Designing a nanobody against a bacterial thioesterase domain-containing protein

Target sequence: MTGLTREQTEEMKTSLFAPWVQDLNLTIEHAGADRAVVRMPFSERLTRVGGTVCGQAIMALADTSMVFLISGAFGEFRPMTTVTQTTSFMRAIAERDVIAEARLLKLGRTMAFGDVTIRADGEDAPAGHVSSTYAIIPQKG

Starting nanobody (the binder), numbered sequentially along the chain: QVQLQESGGGLVQAGGSLRLSCAASGSVTGLGIVTWYRQAPGKQREWVATMWKKGSTNYASSVEGRFTLSRDNAKNTVYLQMNSLKPEDTAVYYCNLIQKQRMYWGQGTQVTVSS

Modelled complex:
Amino acid sequence: MTGLTREQTEEMKTSLFAPWVQDLNLTIEHAGADRAVVRMPFSERLTRVGGTVCGQAIMALADTSMVFLISGAFGEFRPMTTVTQTTSFMRAIAERDVIAEARLLKLGRTMAFGDVTIRADGEDAPAGHVSSTYAIIPQKG
Amino acid sequence: QVQLQESGGGLVQAGGSLRLSCAASGSVTGLGIVTWYRQAPGKQREWVATMWKKGSTNYASSVEGRFTLSRDNAKNTVYLQMNSLKPEDTAVYYCNLIQKQRMYWGQGTQVTVSS
Repeated sequence: MTGLTREQTEEMKTSLFAPWVQDLNLTIEHAGADRAVVRMPFSERLTRVGGTVCGQAIMALADTSMVFLISGAFGEFRPMTTVTQTTSFMRAIAERDVIAEARLLKLGRTMAFGDVTIRADGEDAPAGHVSSTYAIIPQKG
Repeated sequence: QVQLQESGGGLVQAGGSLRLSCAASGSVTGLGIVTWYRQAPGKQREWVATMWKKGSTNYASSVEGRFTLSRDNAKNTVYLQMNSLKPEDTAVYYCNLIQKQRMYWGQGTQVTVSS
């Protein structure tokens, strides 16, 4: 069984991601072998016209969640890059933490496929869905 | 800019030991996440072990129990102690550092284990 500890995910947050991504104050609640759960706390800074959490933050949350998903599957960080991300916004989220649950669909030698379900904290029904693929970048020496 | 230099490789008989060093120099403000990889001729590069910033370690199953990471923060150096070496451990060993959203690689050090 692989996965990442809380301490390791905190080190990844500060070492890997742009400062503005770090400003989302994400909490990695789980980073296991085939599943990751990431919380984006509510902030007025994320609110767009109409009082809802902006889609840009939701997309950033989903993309970041894929990094922890894939890293959890390896049990370590390997260089990777997003190839595709398709987001369906199905219902608005207002004044709530946003929960991303990423699941690994396939981990190949050079590609990883996953999806991310987006929901408001305290609600089981999805508010969004993300389909994403990542390339695992070959290491050079 | 940060530069990494591996050292400590060489030729050793099966069952022997080597200690590899990965020394970071330049604009280093403490070690971040340090990972050892290895690559045998004709094979893909393989993860060996990771030393996390706060000192936790992870090892590939093929080396766990035989290889041990340690570090000297004053020298900005991570060590890979390799015990009970096998011919399968023959490879060029590379050090990787992730620090402040940057990734650095060393040039590698050759380890050859004869039977």

All structures and binding effects described here are computed predictions, not measurements.

1. Consider N to L at binder position 58, in CDR2, where the asparagine hydrogen-bonds to target Q8. Does it raise, lower or preserve binding? Prediction: Lowers it sharply. The variant has no reliable placement on the target. Leucine is similar in size, but its side chain cannot hydrogen-bond, so losing the link to Q8 is a likely cause. The starting sequence remains the working design.

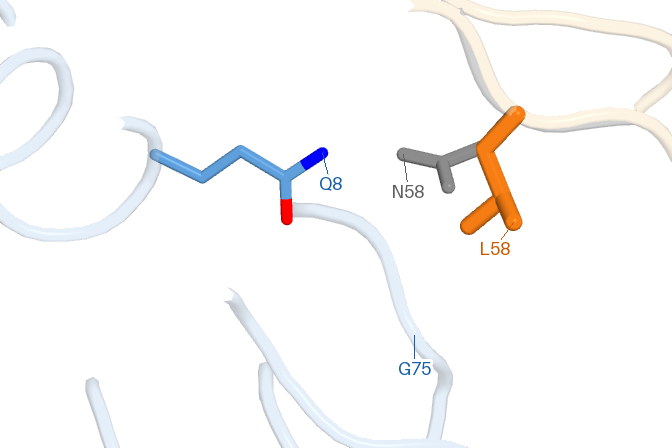
N to L at position 58, with the old side chain in gray, the new one in orange, and target Q8 and G75 in blue. In every panel, a dashed line is a polar contact in that particular model; a bond that most other predictions lack is treated as absent in the text.

2. Binder T35, in CDR1, has no lasting contact with the target. Where does T to R at position 35 belong: stronger binder, weaker binder or no change? Prediction: Stronger binder. R35 forms a salt bridge with target E76 and a hydrogen bond to the backbone of target F77. The long, positive side chain apparently reaches partners that threonine cannot. The edit joins the working design.

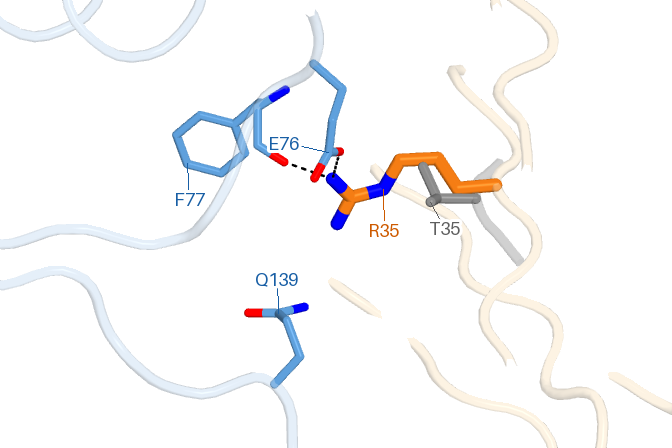
T to R at position 35, with target E76, F77 and Q139.

3. Binder S56, in CDR2, hydrogen-bonds to target Q8. Does S to T at position 56 make the binder stick better? Prediction: No, it makes binding much worse. No convincing complex emerges. Threonine keeps the hydroxyl, so its extra methyl group may crowd the site or turn that hydroxyl away from Q8. S56 stays.

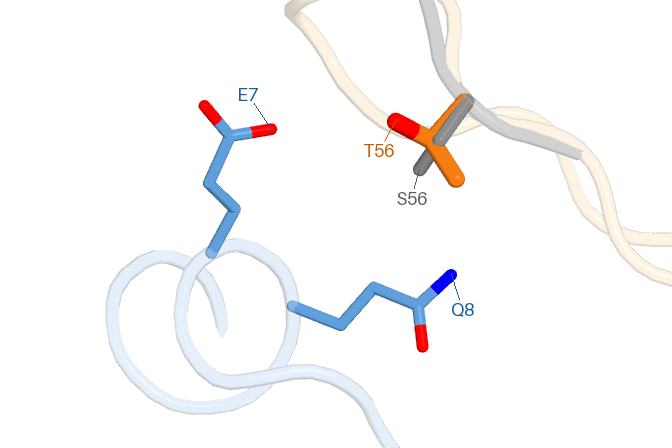
S to T at position 56, with target E7 and Q8.

4. Consider W to F at binder position 52, in CDR2, where the tryptophan rests against target L4, Q8, E11 and M12. Does binding rise, fall or hold? Prediction: It rises. F52 keeps all of these contacts except L4, and binder N58 gains a hydrogen bond to the backbone of target G75. The smaller ring may let CDR2 settle more snugly beside the target helix. The working design takes F52.

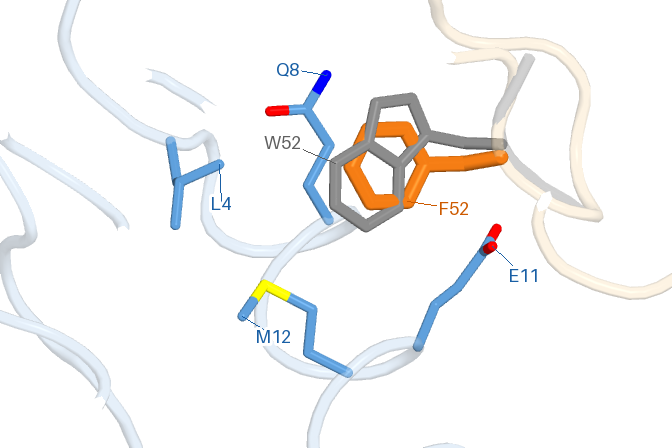
W to F at position 52, with target L4, Q8, E11 and M12.

5. Binder Q101, in CDR3, hydrogen-bonds to the backbones of target T14 and F17, and lies against target S15, sharing a backbone-to-backbone hydrogen bond with it. Does Q to R at position 101 give a stronger binder, a weaker binder or no change? Prediction: Essentially no change. R101 keeps the backbone bond to S15 but trades the other hydrogen bonds for packing against target L16, F17 and P19. Gains and losses seem to cancel, and the working design keeps Q101.

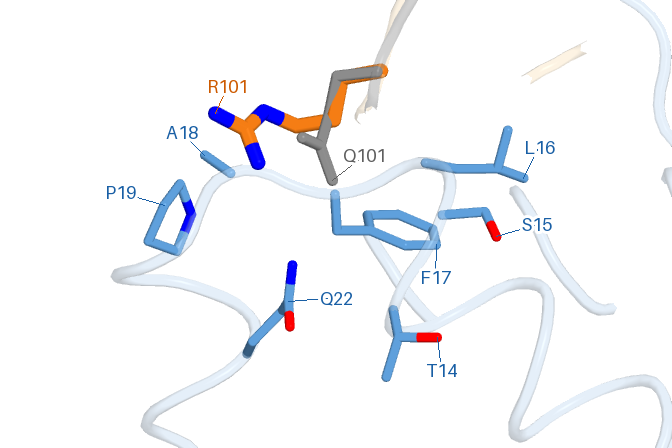
Q to R at position 101, with target T14 through P19.

6. In CDR2, binder N58 hydrogen-bonds to target Q8 and the backbone of target G75, while binder Y59 makes no consistent contact. Does N to H at position 58, together with Y to A at position 59, improve binding? Prediction: No, binding is much worse. The binder adopts a different pose, with H58 hydrogen-bonding to target D121 and to the backbone of target G122, which it also leans on. A59 has no regular partner. Histidine may fit the original site poorly, or the tyrosine may have supported the loop. Neither edit is kept.

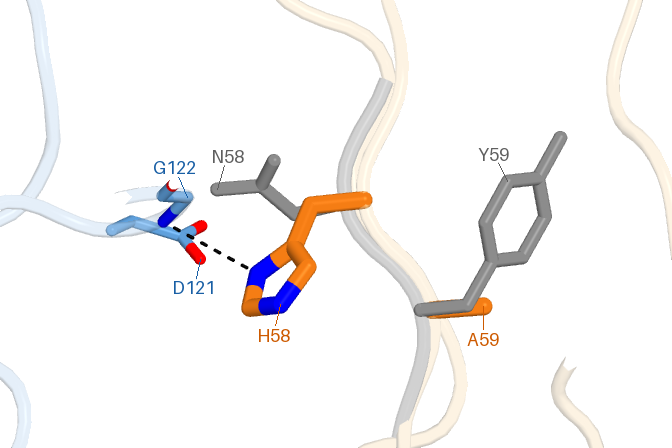
N to H at position 58 and Y to A at position 59, with target D121 and G122.

7. Consider M to H at binder position 103, in CDR3, where the methionine only brushes target F77, P79 and Q139. Does it raise, lower or preserve binding? Prediction: Lowers it greatly. The binder finds no well-defined position. Such light contacts do not explain so large a loss, though a rigid, polar ring may suit this partly nonpolar spot less than flexible methionine. M103 stays.

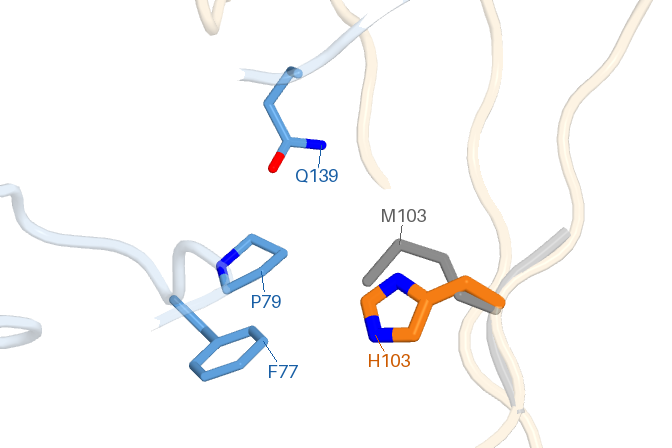
M to H at position 103, with target F77, P79 and Q139.

8. Binder I33, in CDR1, grazes target E11 and S15. How would you sort I to N at position 33: stronger binder, weaker binder or no change? Prediction: Much weaker binder. The pose changes, and N33 hydrogen-bonds to the backbone of target E95, outside the original site. The old contacts alone hardly account for this; perhaps the nonpolar isoleucine helps shape the binding face. The edit is dropped.

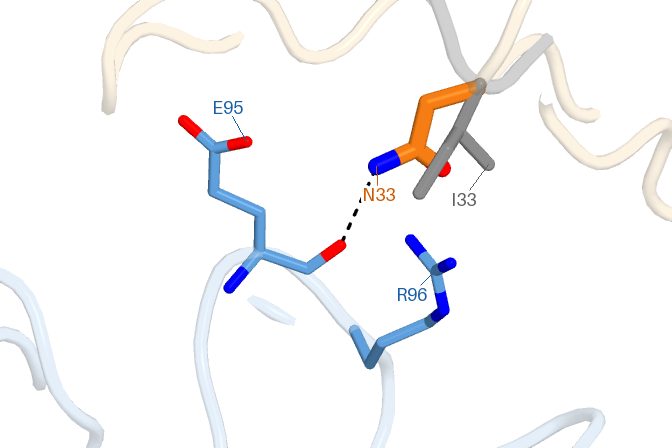
I to N at position 33, with target E95 and R96.

9. Binder K53, in CDR2, touches target E11 and hydrogen-bonds to it through its own backbone. Binder Q101 still bonds to the backbones of target T14, S15 and F17. Does K to P at position 53, with Q to R at position 101, make the binder stick better? Prediction: Yes, it improves binding. P53 sits against E11 without the hydrogen bond, while R101 keeps the S15 backbone bond and lies along target L16 and P19. Elsewhere, binder I33 now presses on target S15, binder R35 bonds to target Q139, and binder W105 bonds to the backbone of target K140, although binder F52 loses touch with target E11. Since R101 alone changes little, the proline appears necessary for the gain, perhaps by stiffening CDR2, whether by itself or in concert with R101. Both edits enter the working design.

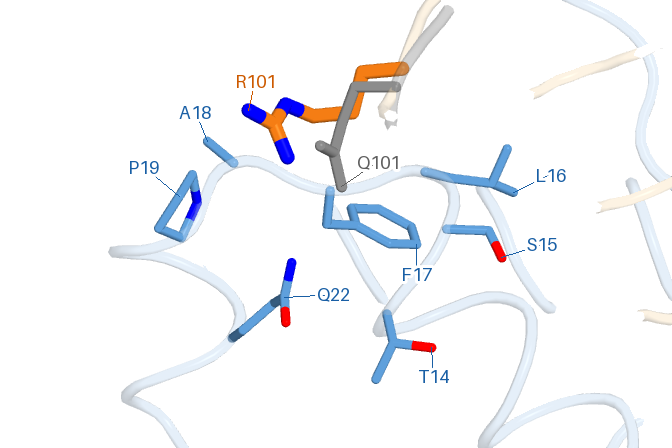
Q to R at position 101, with target T14 through P19.

10. Consider I to A at binder position 33 with S to T at position 56. The isoleucine now contacts target S15 and L16, and the serine bonds to target Q8. Does binding rise, fall or hold? Prediction: It falls steeply. No dependable bound arrangement appears. T56 is already damaging alone in trial 3 and could explain the loss, so the cost of alanine remains unknown. Both edits are discarded.

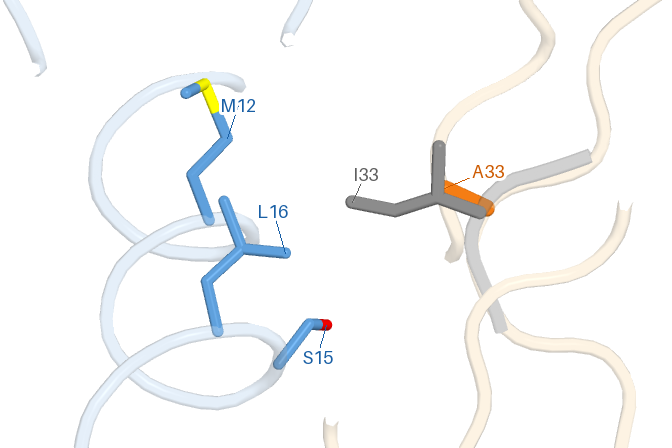
I to A at position 33, with target M12, S15 and L16.

11. Binder I98, in CDR3, nestles against target L16 and F77. Which bin fits I to R at position 98: stronger binder, weaker binder or no change? Prediction: Much weaker binder. The variant cannot be placed with any certainty. A long, charged side chain is probably hard to bury against two hydrophobic residues. I98 stays.

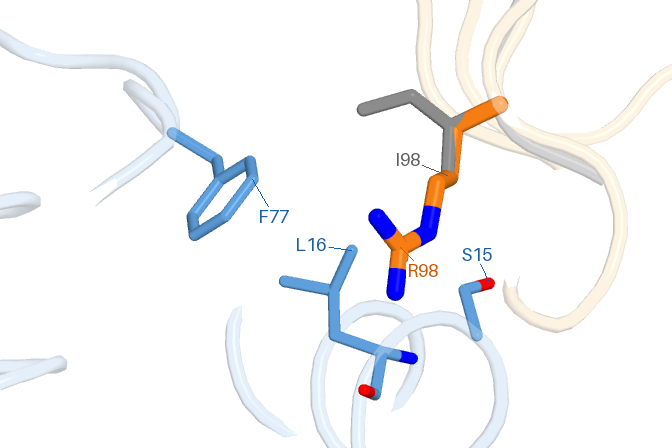
I to R at position 98, with target S15, L16 and F77.

12. Binder R35 pairs with target E76 and hydrogen-bonds to target Q139 and the F77 backbone. Binder F52 rests on target Q8 and M12. Does R to G at position 35, with F to Y at position 52, improve binding? Prediction: No, it makes binding much worse. G35 holds none of the arginine's contacts, and binder T50 loses its hydrogen bond to target E76. Y52 keeps the ring's contacts, and binder I33 gains one with target M12. The lost polar network is the likelier cause, but the edits are not tested separately. Neither is kept.

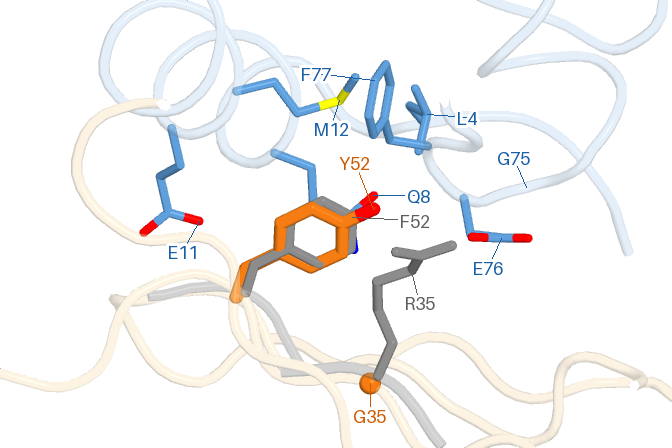
R to G at position 35 and F to Y at position 52, with target Q8, M12, E76 and F77.

13. Consider K to H at binder position 54 with I to V at position 98. The lysine, in CDR2, lies against target E11 and bonds to it through its own backbone; the isoleucine contacts target L16 and F77. Does the pair raise, lower or preserve binding? Prediction: Lowers it greatly. No trustworthy pose results. Valine may underfill the hydrophobic patch, or histidine may sacrifice a helpful positive charge near E11, and this trial cannot say which. The working design is unchanged.

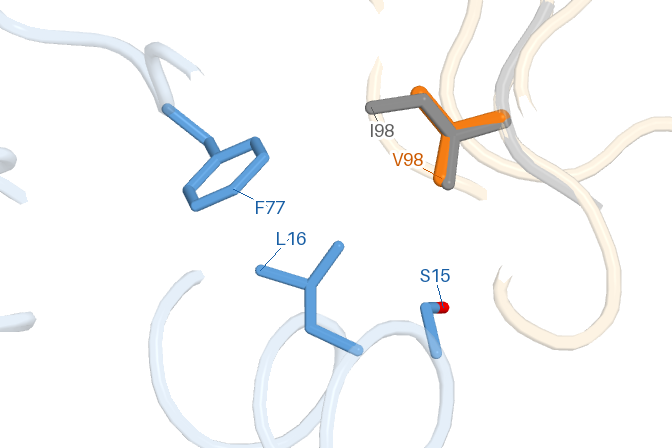
I to V at position 98, with target S15, L16 and F77.

14. R to T at binder position 35 and F to W at position 52 restore two starting residues. The arginine engages target E76, F77 and Q139, and the phenylalanine meets target Q8 and M12. Is the result a stronger binder, a weaker binder or no change? Prediction: Much weaker binder. T35 has no stable partner, binder Y37 and T50 lose their bonds to target E76, and binder N58 loses its bond to target G75. W52 adds contacts with target L4 and E11, and binder R45 bonds to the backbone of target K140, but these apparently do not compensate. The result agrees with trials 2 and 4, and R35 and F52 stay.

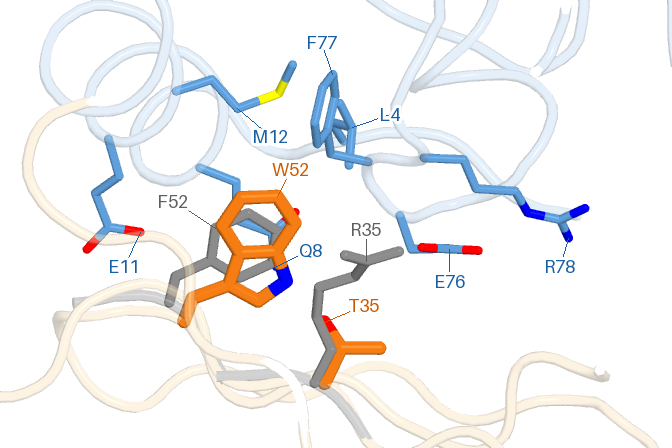
R to T at position 35 and F to W at position 52, with target L4, Q8, E11, M12, E76 and F77.

15. Binder S56 still hydrogen-bonds to target Q8. Does S to Y at position 56 make the binder stick better? Prediction: No, binding is much worse. The binder has no clear resting place on the target. Threonine and tyrosine both carry a hydroxyl yet both fare badly, suggesting that serine's small size matters here. The edit is dropped.

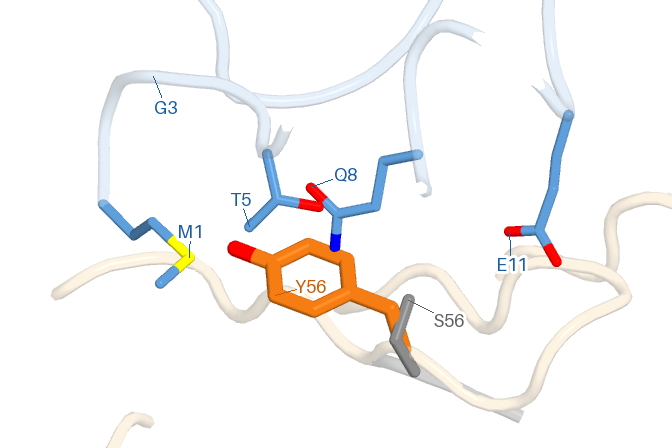
S to Y at position 56, with target M1, G3, T5, Q8 and E11.

The best design is the working design from trial 9, predicted to bind far better than the start, with a confidently modelled interface. It carries T to R at position 35, W to F at position 52, K to P at position 53 and Q to R at position 101.

Final sequence: QVQLQESGGGLVQAGGSLRLSCAASGSVTGLGIVRWYRQAPGKQREWVATMFPKGSTNYASSVEGRFTLSRDNAKNTVYLQMNSLKPEDTAVYYCNLIQKRRMYWGQGTQVTVSS

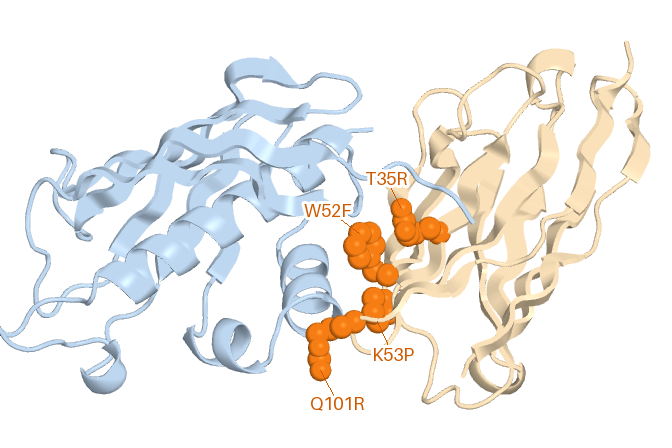
The whole final complex, with the target in pale blue, the binder in pale orange and the side chains that differ from the start as orange spheres.

The predictions favor a polar network around target E76: a long, positive arginine at binder position 35, supported by hydrogen bonds from binder Y37 and T50. In the binder's framework, W47 covers target G75 and E76, while R45 and W105 hold the target's tail around Q139 and K140.

Along the target helix bearing Q8, E11 and M12, they favor phenylalanine over tryptophan at binder position 52, proline at 53 (tested only alongside R101), and small hydrogen-bonding side chains, serine at 56 and asparagine at 58. Near target L16, F77 and P79, they favor the binder's nonpolar I33, I98 and M103.

They disfavor larger side chains at binder position 56, leucine at 58, polar or charged replacements at 33, 98 and 103, and combinations that remove R35.